The target was a YCII-related domain-containing protein from the Terrabacteria group.

Target sequence: MKFLISVIDDLSNSGTPAEMEAINAFNDGLRNNGQWIFAWGLQAPETATVIDNRNGANTETGKPLFEAKENFSGLWLIEAADAETAKKLAYDASKACNRKVELRPLH

Starting nanobody, numbered sequentially along the chain: QWQLVESGGGLVQAGGSLRLSCTASGFTFSDSDNGWYRQTAGNEREWVAFINRGGTIEYADSVKGRFTISRDNAKNTVYLQMNSLKPEDTAVYYCAALIYEISDTSWGQGTPVTVSS

Predicted starting complex, target first:
Amino acid sequence: MKFLISVIDDLSNSGTPAEMEAINAFNDGLRNNGQWIFAWGLQAPETATVIDNRNGANTETGKPLFEAKENFSGLWLIEAADAETAKKLAYDASKACNRKVELRPLH
Amino acid sequence: QWQLVESGGGLVQAGGSLRLSCTASGFTFSDSDNGWYRQTAGNEREWVAFINRGGTIEYADSVKGRFTISRDNAKNTVYLQMNSLKPEDTAVYYCAALIYEISDTSWGQGTPVTVSS
Repeated sequence: MKFLISVIDDLSNSGTPAEMEAINAFNDGLRNNGQWIFAWGLQAPETATVIDNRNGANTETGKPLFEAKENFSGLWLIEAADAETAKKLAYDASKACNRKVELRPLH
Repeated sequence: QWQLVESGGGLVQAGGSLRLSCTASGFTFSDSDNGWYRQTAGNEREWVAFINRGGTIEYADSVKGRFTISRDNAKNTVYLQMNSLKPEDTAVYYCAALIYEISDTSWGQGTPVTVSS
């Protein structure tokens, strides 16, 4: 089963050497257990562009979709045997990156 | 696609100085946490110096007061100034970047440093 773990950041949480090591160890665990599909970070929310071309609207806004304290900052795409395993991995991901995460199953 | 290239290693006498450089291509250091690590044969890599994307700096106790990390975002380069070098500083030094790909670290190939007594 495939799951998306979205990383959520408020940009107040600066990285540390321990966090960097914990993320590396978590990622290595995913790879070693065949649970790694893809992971990527996002640039800061001020680099976002919202585009709306429904019905030819041709609208473009150089800001994140919501003016919020919390924004998406990255993602893991994982393979897990079941939802319980995926939830354990999401707890580990959140601890490793010291950020809030959202776990969502793929179709 | 992403590359980190370390340079500046070599042979130096105890008490001497070296400046290591790490240049990135394919991504921007201003958006990353950066570190210097070192490794001796048969041992795990140990972190030495760290600078986060906000500019906060940390050092391992073994190098405090002797080593200085800095970042030049215009040159996409991270430096490690190593002063008062000791034989126990002998290692392969690796540059690391945890960029917006916060789920993975980019590593260079390493630059050897040998400190003779």

All structures and outcomes here were computed predictions, untested by experiment.

The first mutant combined N52H and E58M in the binder's CDR2 with A96Y in CDR3. N52 had hydrogen-bonded to the backbone of target G15, E58 had rested against target P17, and A96 had made no lasting contact. With these substitutions introduced, predicted affinity fell. The mutant could not be placed reliably on the target, so no contacts explained the loss, and the starting design remained the reference.

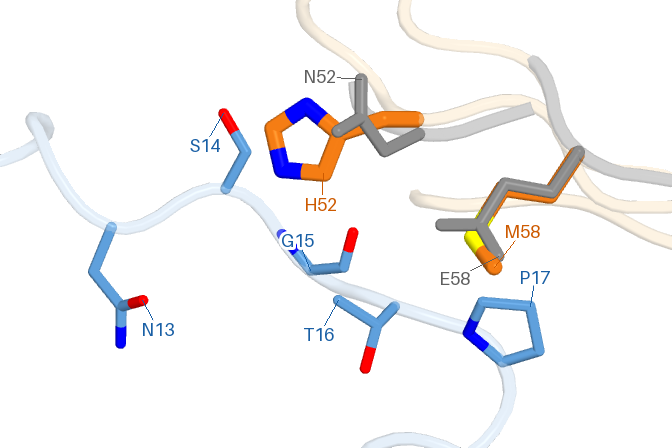
N52H and E58M are overlaid on the starting pose near target G15 and P17, with old side chains gray, new ones orange and target residues blue. Dashes in these pictures mark polar contacts in a single prediction; a bond that most other predictions lack is treated as absent in the text.

The next mutant carried R53F in CDR2 with S103A and T105V in CDR3. R53 had formed a salt bridge with target D9, S103 had grazed target I23, N27 and A39, and T105 had hydrogen-bonded to target N24. The combination greatly strengthened predicted binding and became the reference.

F53 had no steady partner. A103 lay against target A39 and W40 and made a backbone hydrogen bond to target N27, while V105 met target M20 and N24. Elsewhere, the backbone of binder E101 gained hydrogen bonds to target W40 and G41, and binder W107 gained one to target N24, although binder Y100 and I102 eased away from target G41 and V7, respectively. CDR3 seemed to have settled into a better fit, but no single substitution could be credited.

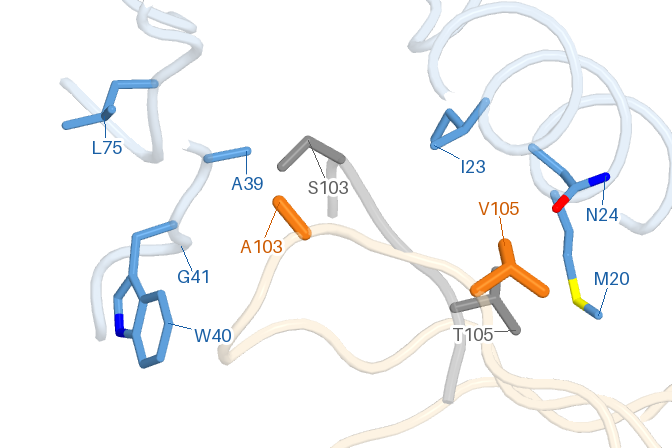
S103A and T105V are shown with target M20, N24, A39 and W40.

A103F then enlarged the alanine that lay against target A39 and W40. This mutant showed improved binding in the prediction and became the reference. The phenylalanine kept the backbone bond to target N27 and reached target I23, W76 and C97. Its ring probably filled a hydrophobic pocket beyond the reach of a methyl group, outweighing the contact lost between binder V105 and target M20.

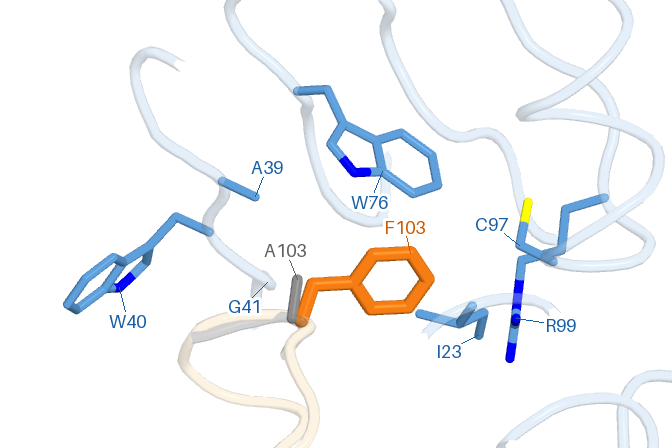
A103F is shown among target I23, W40, W76 and C97.

F53R restored the original arginine where phenylalanine had found no steady partner. The mutant was predicted to bind better and was carried forward as the reference. The contacts did not explain this, since R53 sat near the similarly charged target R99 and had not regained its salt bridge. The reversal did suggest that the earlier triple mutant owed its gain to its CDR3 substitutions.

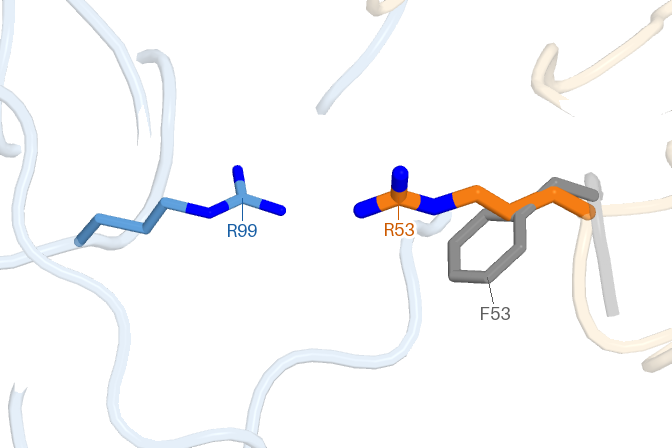
F53R is shown beside target R99.

F103T put a small polar residue in place of the ring, which in this reference touched target V7, I23, W76 and C97. Computed affinity sank far below that of the reference. T103 kept the backbone bond to target N27 but, of the pocket residues, touched only W76. Lost hydrophobic burial was the likely cost, and a new hydrogen bond from binder R53 to target N13 did not make up for it.

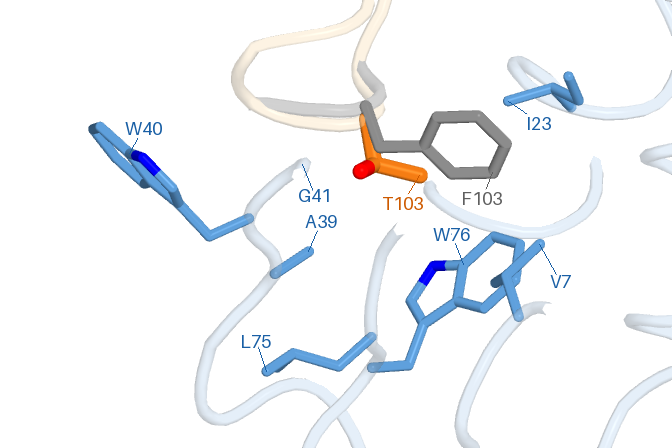
F103T is shown with target V7, I23 and W76.

E101Y changed a CDR3 residue that leaned on target W40 and hydrogen-bonded through its backbone to target W40 and G41. With tyrosine introduced, predicted affinity fell. Y101 retained all these interactions, so the contacts gave no reason for the preference for glutamate.

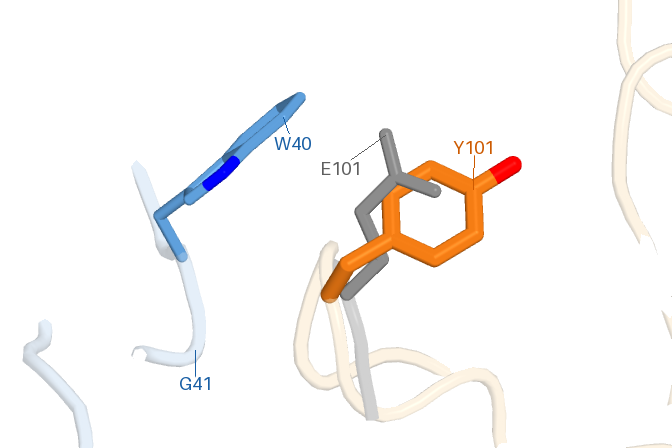
E101Y is shown beside target W40 and G41.

N52S shortened the CDR2 side chain that hydrogen-bonded to the backbone of target G15. It left predicted binding essentially unchanged, and the reference was kept. S52 only brushed G15, and binder Y37 lost contact with target M20. The asparagine's hydrogen bond apparently added little, perhaps because water could satisfy the same groups.

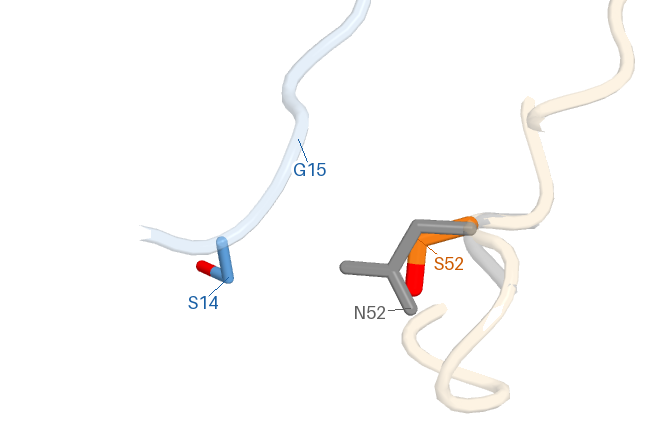
N52S is shown with target S14 and G15.

D33Y in CDR1 was combined with E101Y and D104N in CDR3. D33 had lightly touched target G15 and M20, E101 had held target W40 and G41, and D104 had made a hydrogen bond to target N27 and a salt bridge with target R31. The mutant showed greatly reduced predicted binding and had no dependable bound structure. E101Y had already been unfavorable alone, and removing the charge facing R31 or crowding position 33 may have added to the loss.

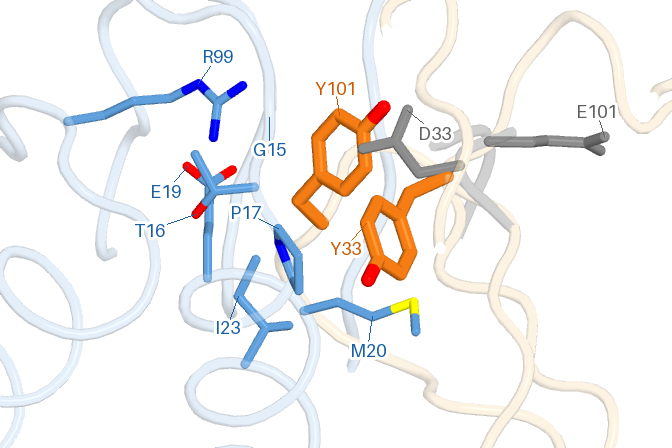
E101Y and D33Y are overlaid on the reference pose, with target G15, E19, M20 and R99.

G54K added a long, positive side chain at a CDR2 position with no lasting target contact. The mutant was predicted to bind about equally well and was not adopted. K54 merely skimmed target N13, which suggested a position at the edge of the interface.

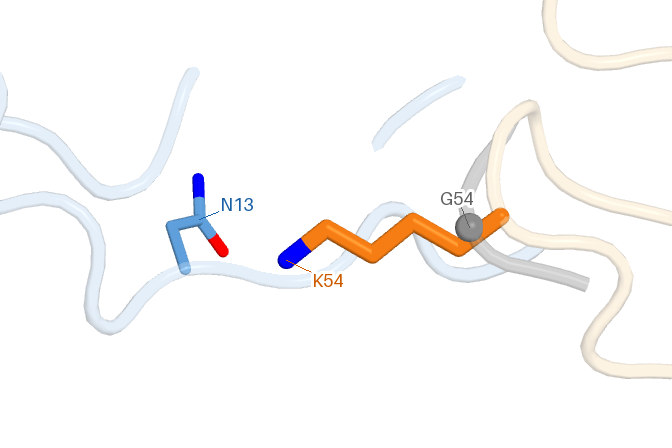
G54K is shown near target N13.

Another mutant joined D33L, F50Y and N52D. D33 had grazed target G15 and M20, F50 in CDR2 had covered target G15, T16, P17 and M20, and N52 had bonded to the G15 backbone. Modelled affinity dropped far below that of the reference.

L33 now pressed against target G15 and M20. Y50 hydrogen-bonded to the G15 backbone, but its ring rested only on target P17. D52 had no steady contact, and binder E58 also left P17. Poorer coverage of this target segment was a plausible cause, as was losing D33, but the effects could not be separated.

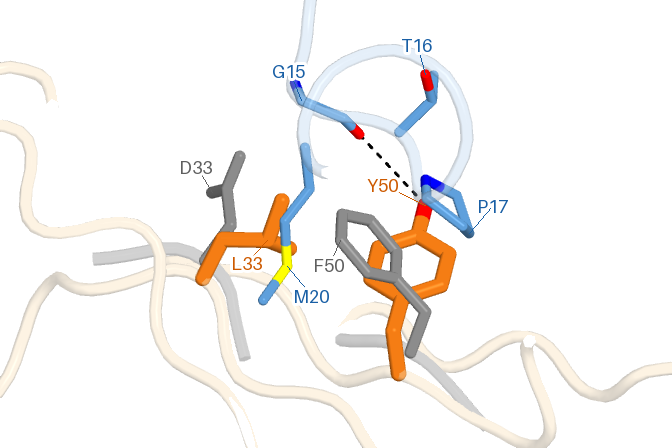
F50Y and D33L are shown with target G15, T16, P17 and M20.

F103M replaced the ring lodged among target V7, I23, W76 and C97 with a flexible hydrophobic chain. With methionine introduced, predicted affinity held steady, and the reference kept F103. M103 preserved the backbone bond to target N27 and touched target V7, W40, G41, G74, L75 and W76. Taken with alanine and threonine, this suggested that the pocket needed nonpolar bulk, which did not have to be aromatic.

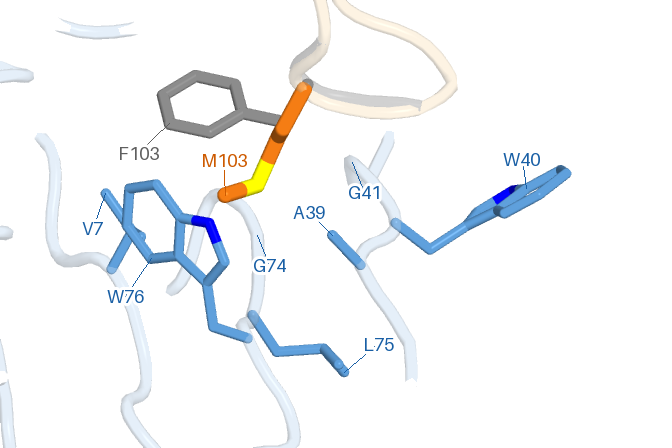
F103M is shown among target V7, W40, L75 and W76.

E58D shortened the acidic side chain resting on target P17. The substitution left computed binding about the same and was not retained. D58 scarcely reached the proline, so that contact probably contributed little.

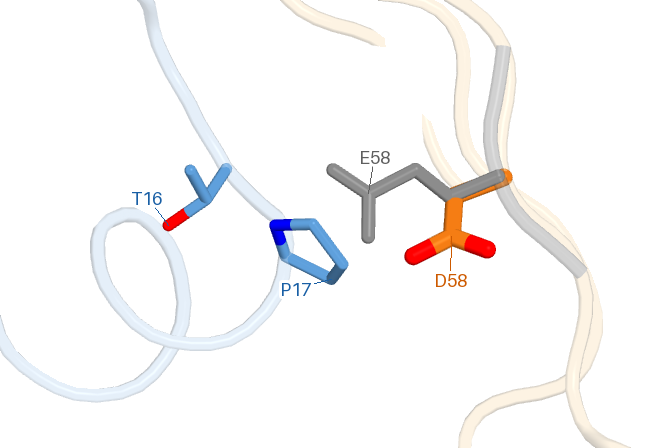
E58D is shown beside target T16 and P17.

D104E lengthened the aspartate that engaged target N27 and R31 by one methylene group. The mutant showed sharply reduced binding in the prediction. E104 still formed the salt bridge with R31 and now touched target W36, but the hydrogen bond to N27 was gone. Charge alone seemed insufficient: the shorter side chain probably placed its carboxylate where it could serve both partners.

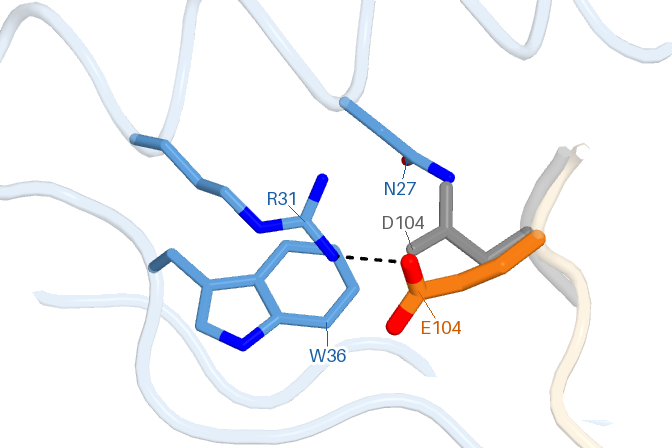
D104E is shown with target N27, R31 and W36.

E101V, I102Y and D104E were then made together. E101 had engaged target W40 and G41, I102 had also leaned on W40, and D104 had linked target N27 and R31. The mutant was predicted to bind far worse. V101 and Y102 both touched W40, but the backbone hydrogen bond to it disappeared, and E104 again missed N27. Binder F103 also lost target C97, and binder W107 lost its bond to target N24. Given its effect alone, D104E could have accounted for much of the decline.

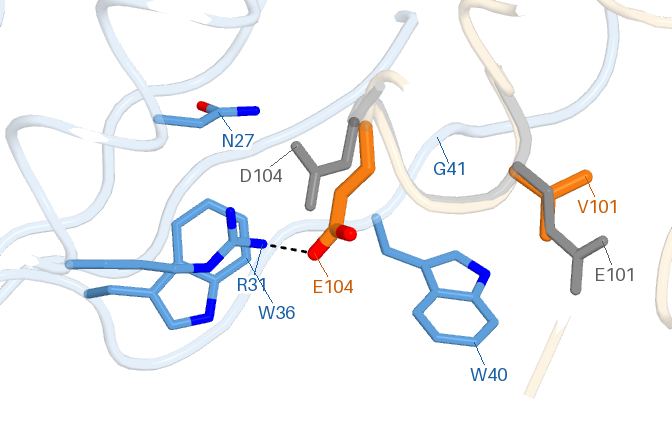
D104E and E101V are shown with target N27, R31, W40 and G41.

V105Y placed a large aromatic residue where valine had sat against target N24. Predicted affinity sank below that of the reference. Y105 kept that contact and added a hydrogen bond to target D28, but binder W107 lost its bond to N24 and binder Y37 parted from target M20. The ring may have cost more by disturbing these framework contacts than its new bond returned.

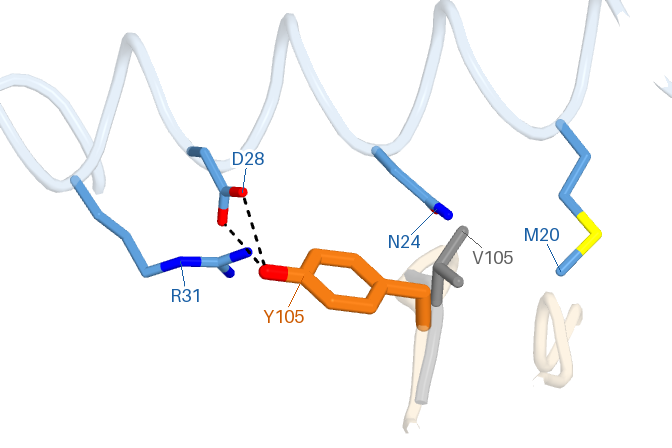
V105Y is shown with target M20, N24 and D28.

E58T removed the charge from the binder residue lying against target P17. With threonine introduced, modelled affinity stayed level, and the reference was unchanged. Like aspartate, T58 made only glancing contact with the proline, so neither length nor charge appeared important here.

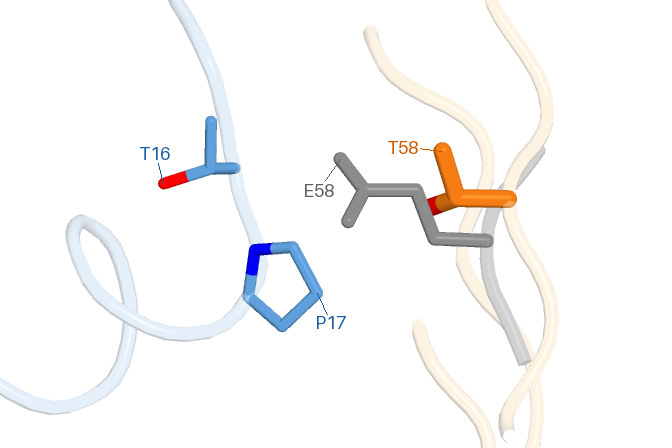
E58T is shown beside target T16 and P17.

F50P was combined with Y100K and I102V. F50 had covered target G15, T16, P17 and M20, Y100 had skimmed target G15, E19, G41 and R99, and I102 had touched target W40. These substitutions greatly weakened predicted binding.

P50 reached only target P17, while V102 kept its contact with W40. K100 made a backbone bond to G41 but brought positive charge near R99, and binder D33 now lay near the likewise negative target E19. Binder Y37 and W107 lost their hydrogen bonds to target E21 and N24, respectively. Both the missing aromatic surface and charge repulsion may have contributed.

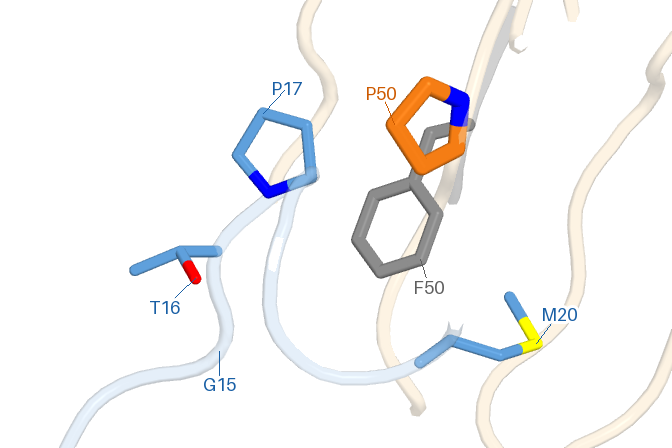
F50P is shown with target G15, T16, P17 and M20.

D33S changed the CDR1 aspartate that only grazed target G15 and M20. The mutant showed much weaker predicted binding. S33 still brushed M20, and so small a change in contacts did not explain the loss. The aspartate might have helped to shape the binder's own loops, though this was conjecture.

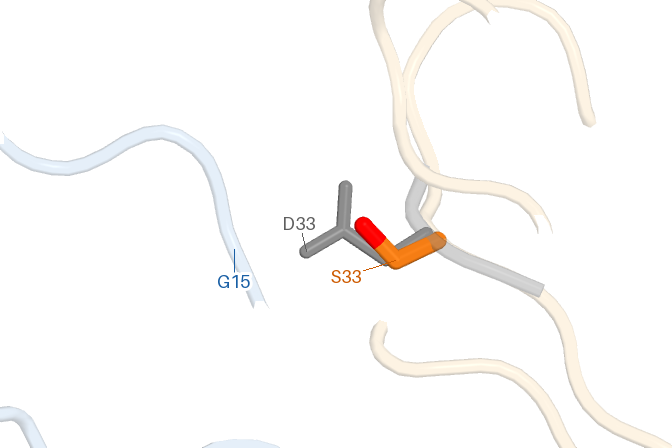
D33S is shown near target G15.

The best design overall was the reference established by F53R. It differed from the start only by S103F and T105V, had a confidently modelled interface, and was predicted to bind far better.

Final sequence: QWQLVESGGGLVQAGGSLRLSCTASGFTFSDSDNGWYRQTAGNEREWVAFINRGGTIEYADSVKGRFTISRDNAKNTVYLQMNSLKPEDTAVYYCAALIYEIFDVSWGQGTPVTVSS

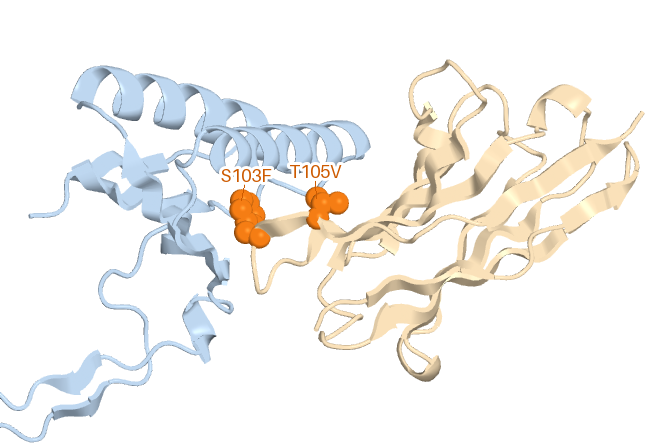
The whole final complex is shown with the target pale blue, the binder pale orange and the side chains that differ from the start as orange spheres.

Against this target, the predictions favored an interface centered on the binder's CDR3. Position 103 did best with a large hydrophobic side chain, phenylalanine or methionine, in the pocket around target V7 and W76. Position 104 called for aspartate, which reached both target N27 and R31. Compact valine suited position 105, apparently leaving room for binder W107 at target N24, and glutamate was preferred at 101, where the backbone bonded to target W40 and G41.

Beyond these positions, the favored design kept binder F50 over target G15 to P17 and M20, along with D33, whose importance its contacts did not reveal. Binder Y37, W47 and L98 also lined the interface but were never varied, while positions 52, 54 and 58 tolerated the single substitutions tried. The predictions argued against a small residue at 103, a longer acid at 104, tyrosine at 101 or 105 and serine at 33. They also discouraged replacing F50, though only in mutants that carried other substitutions too.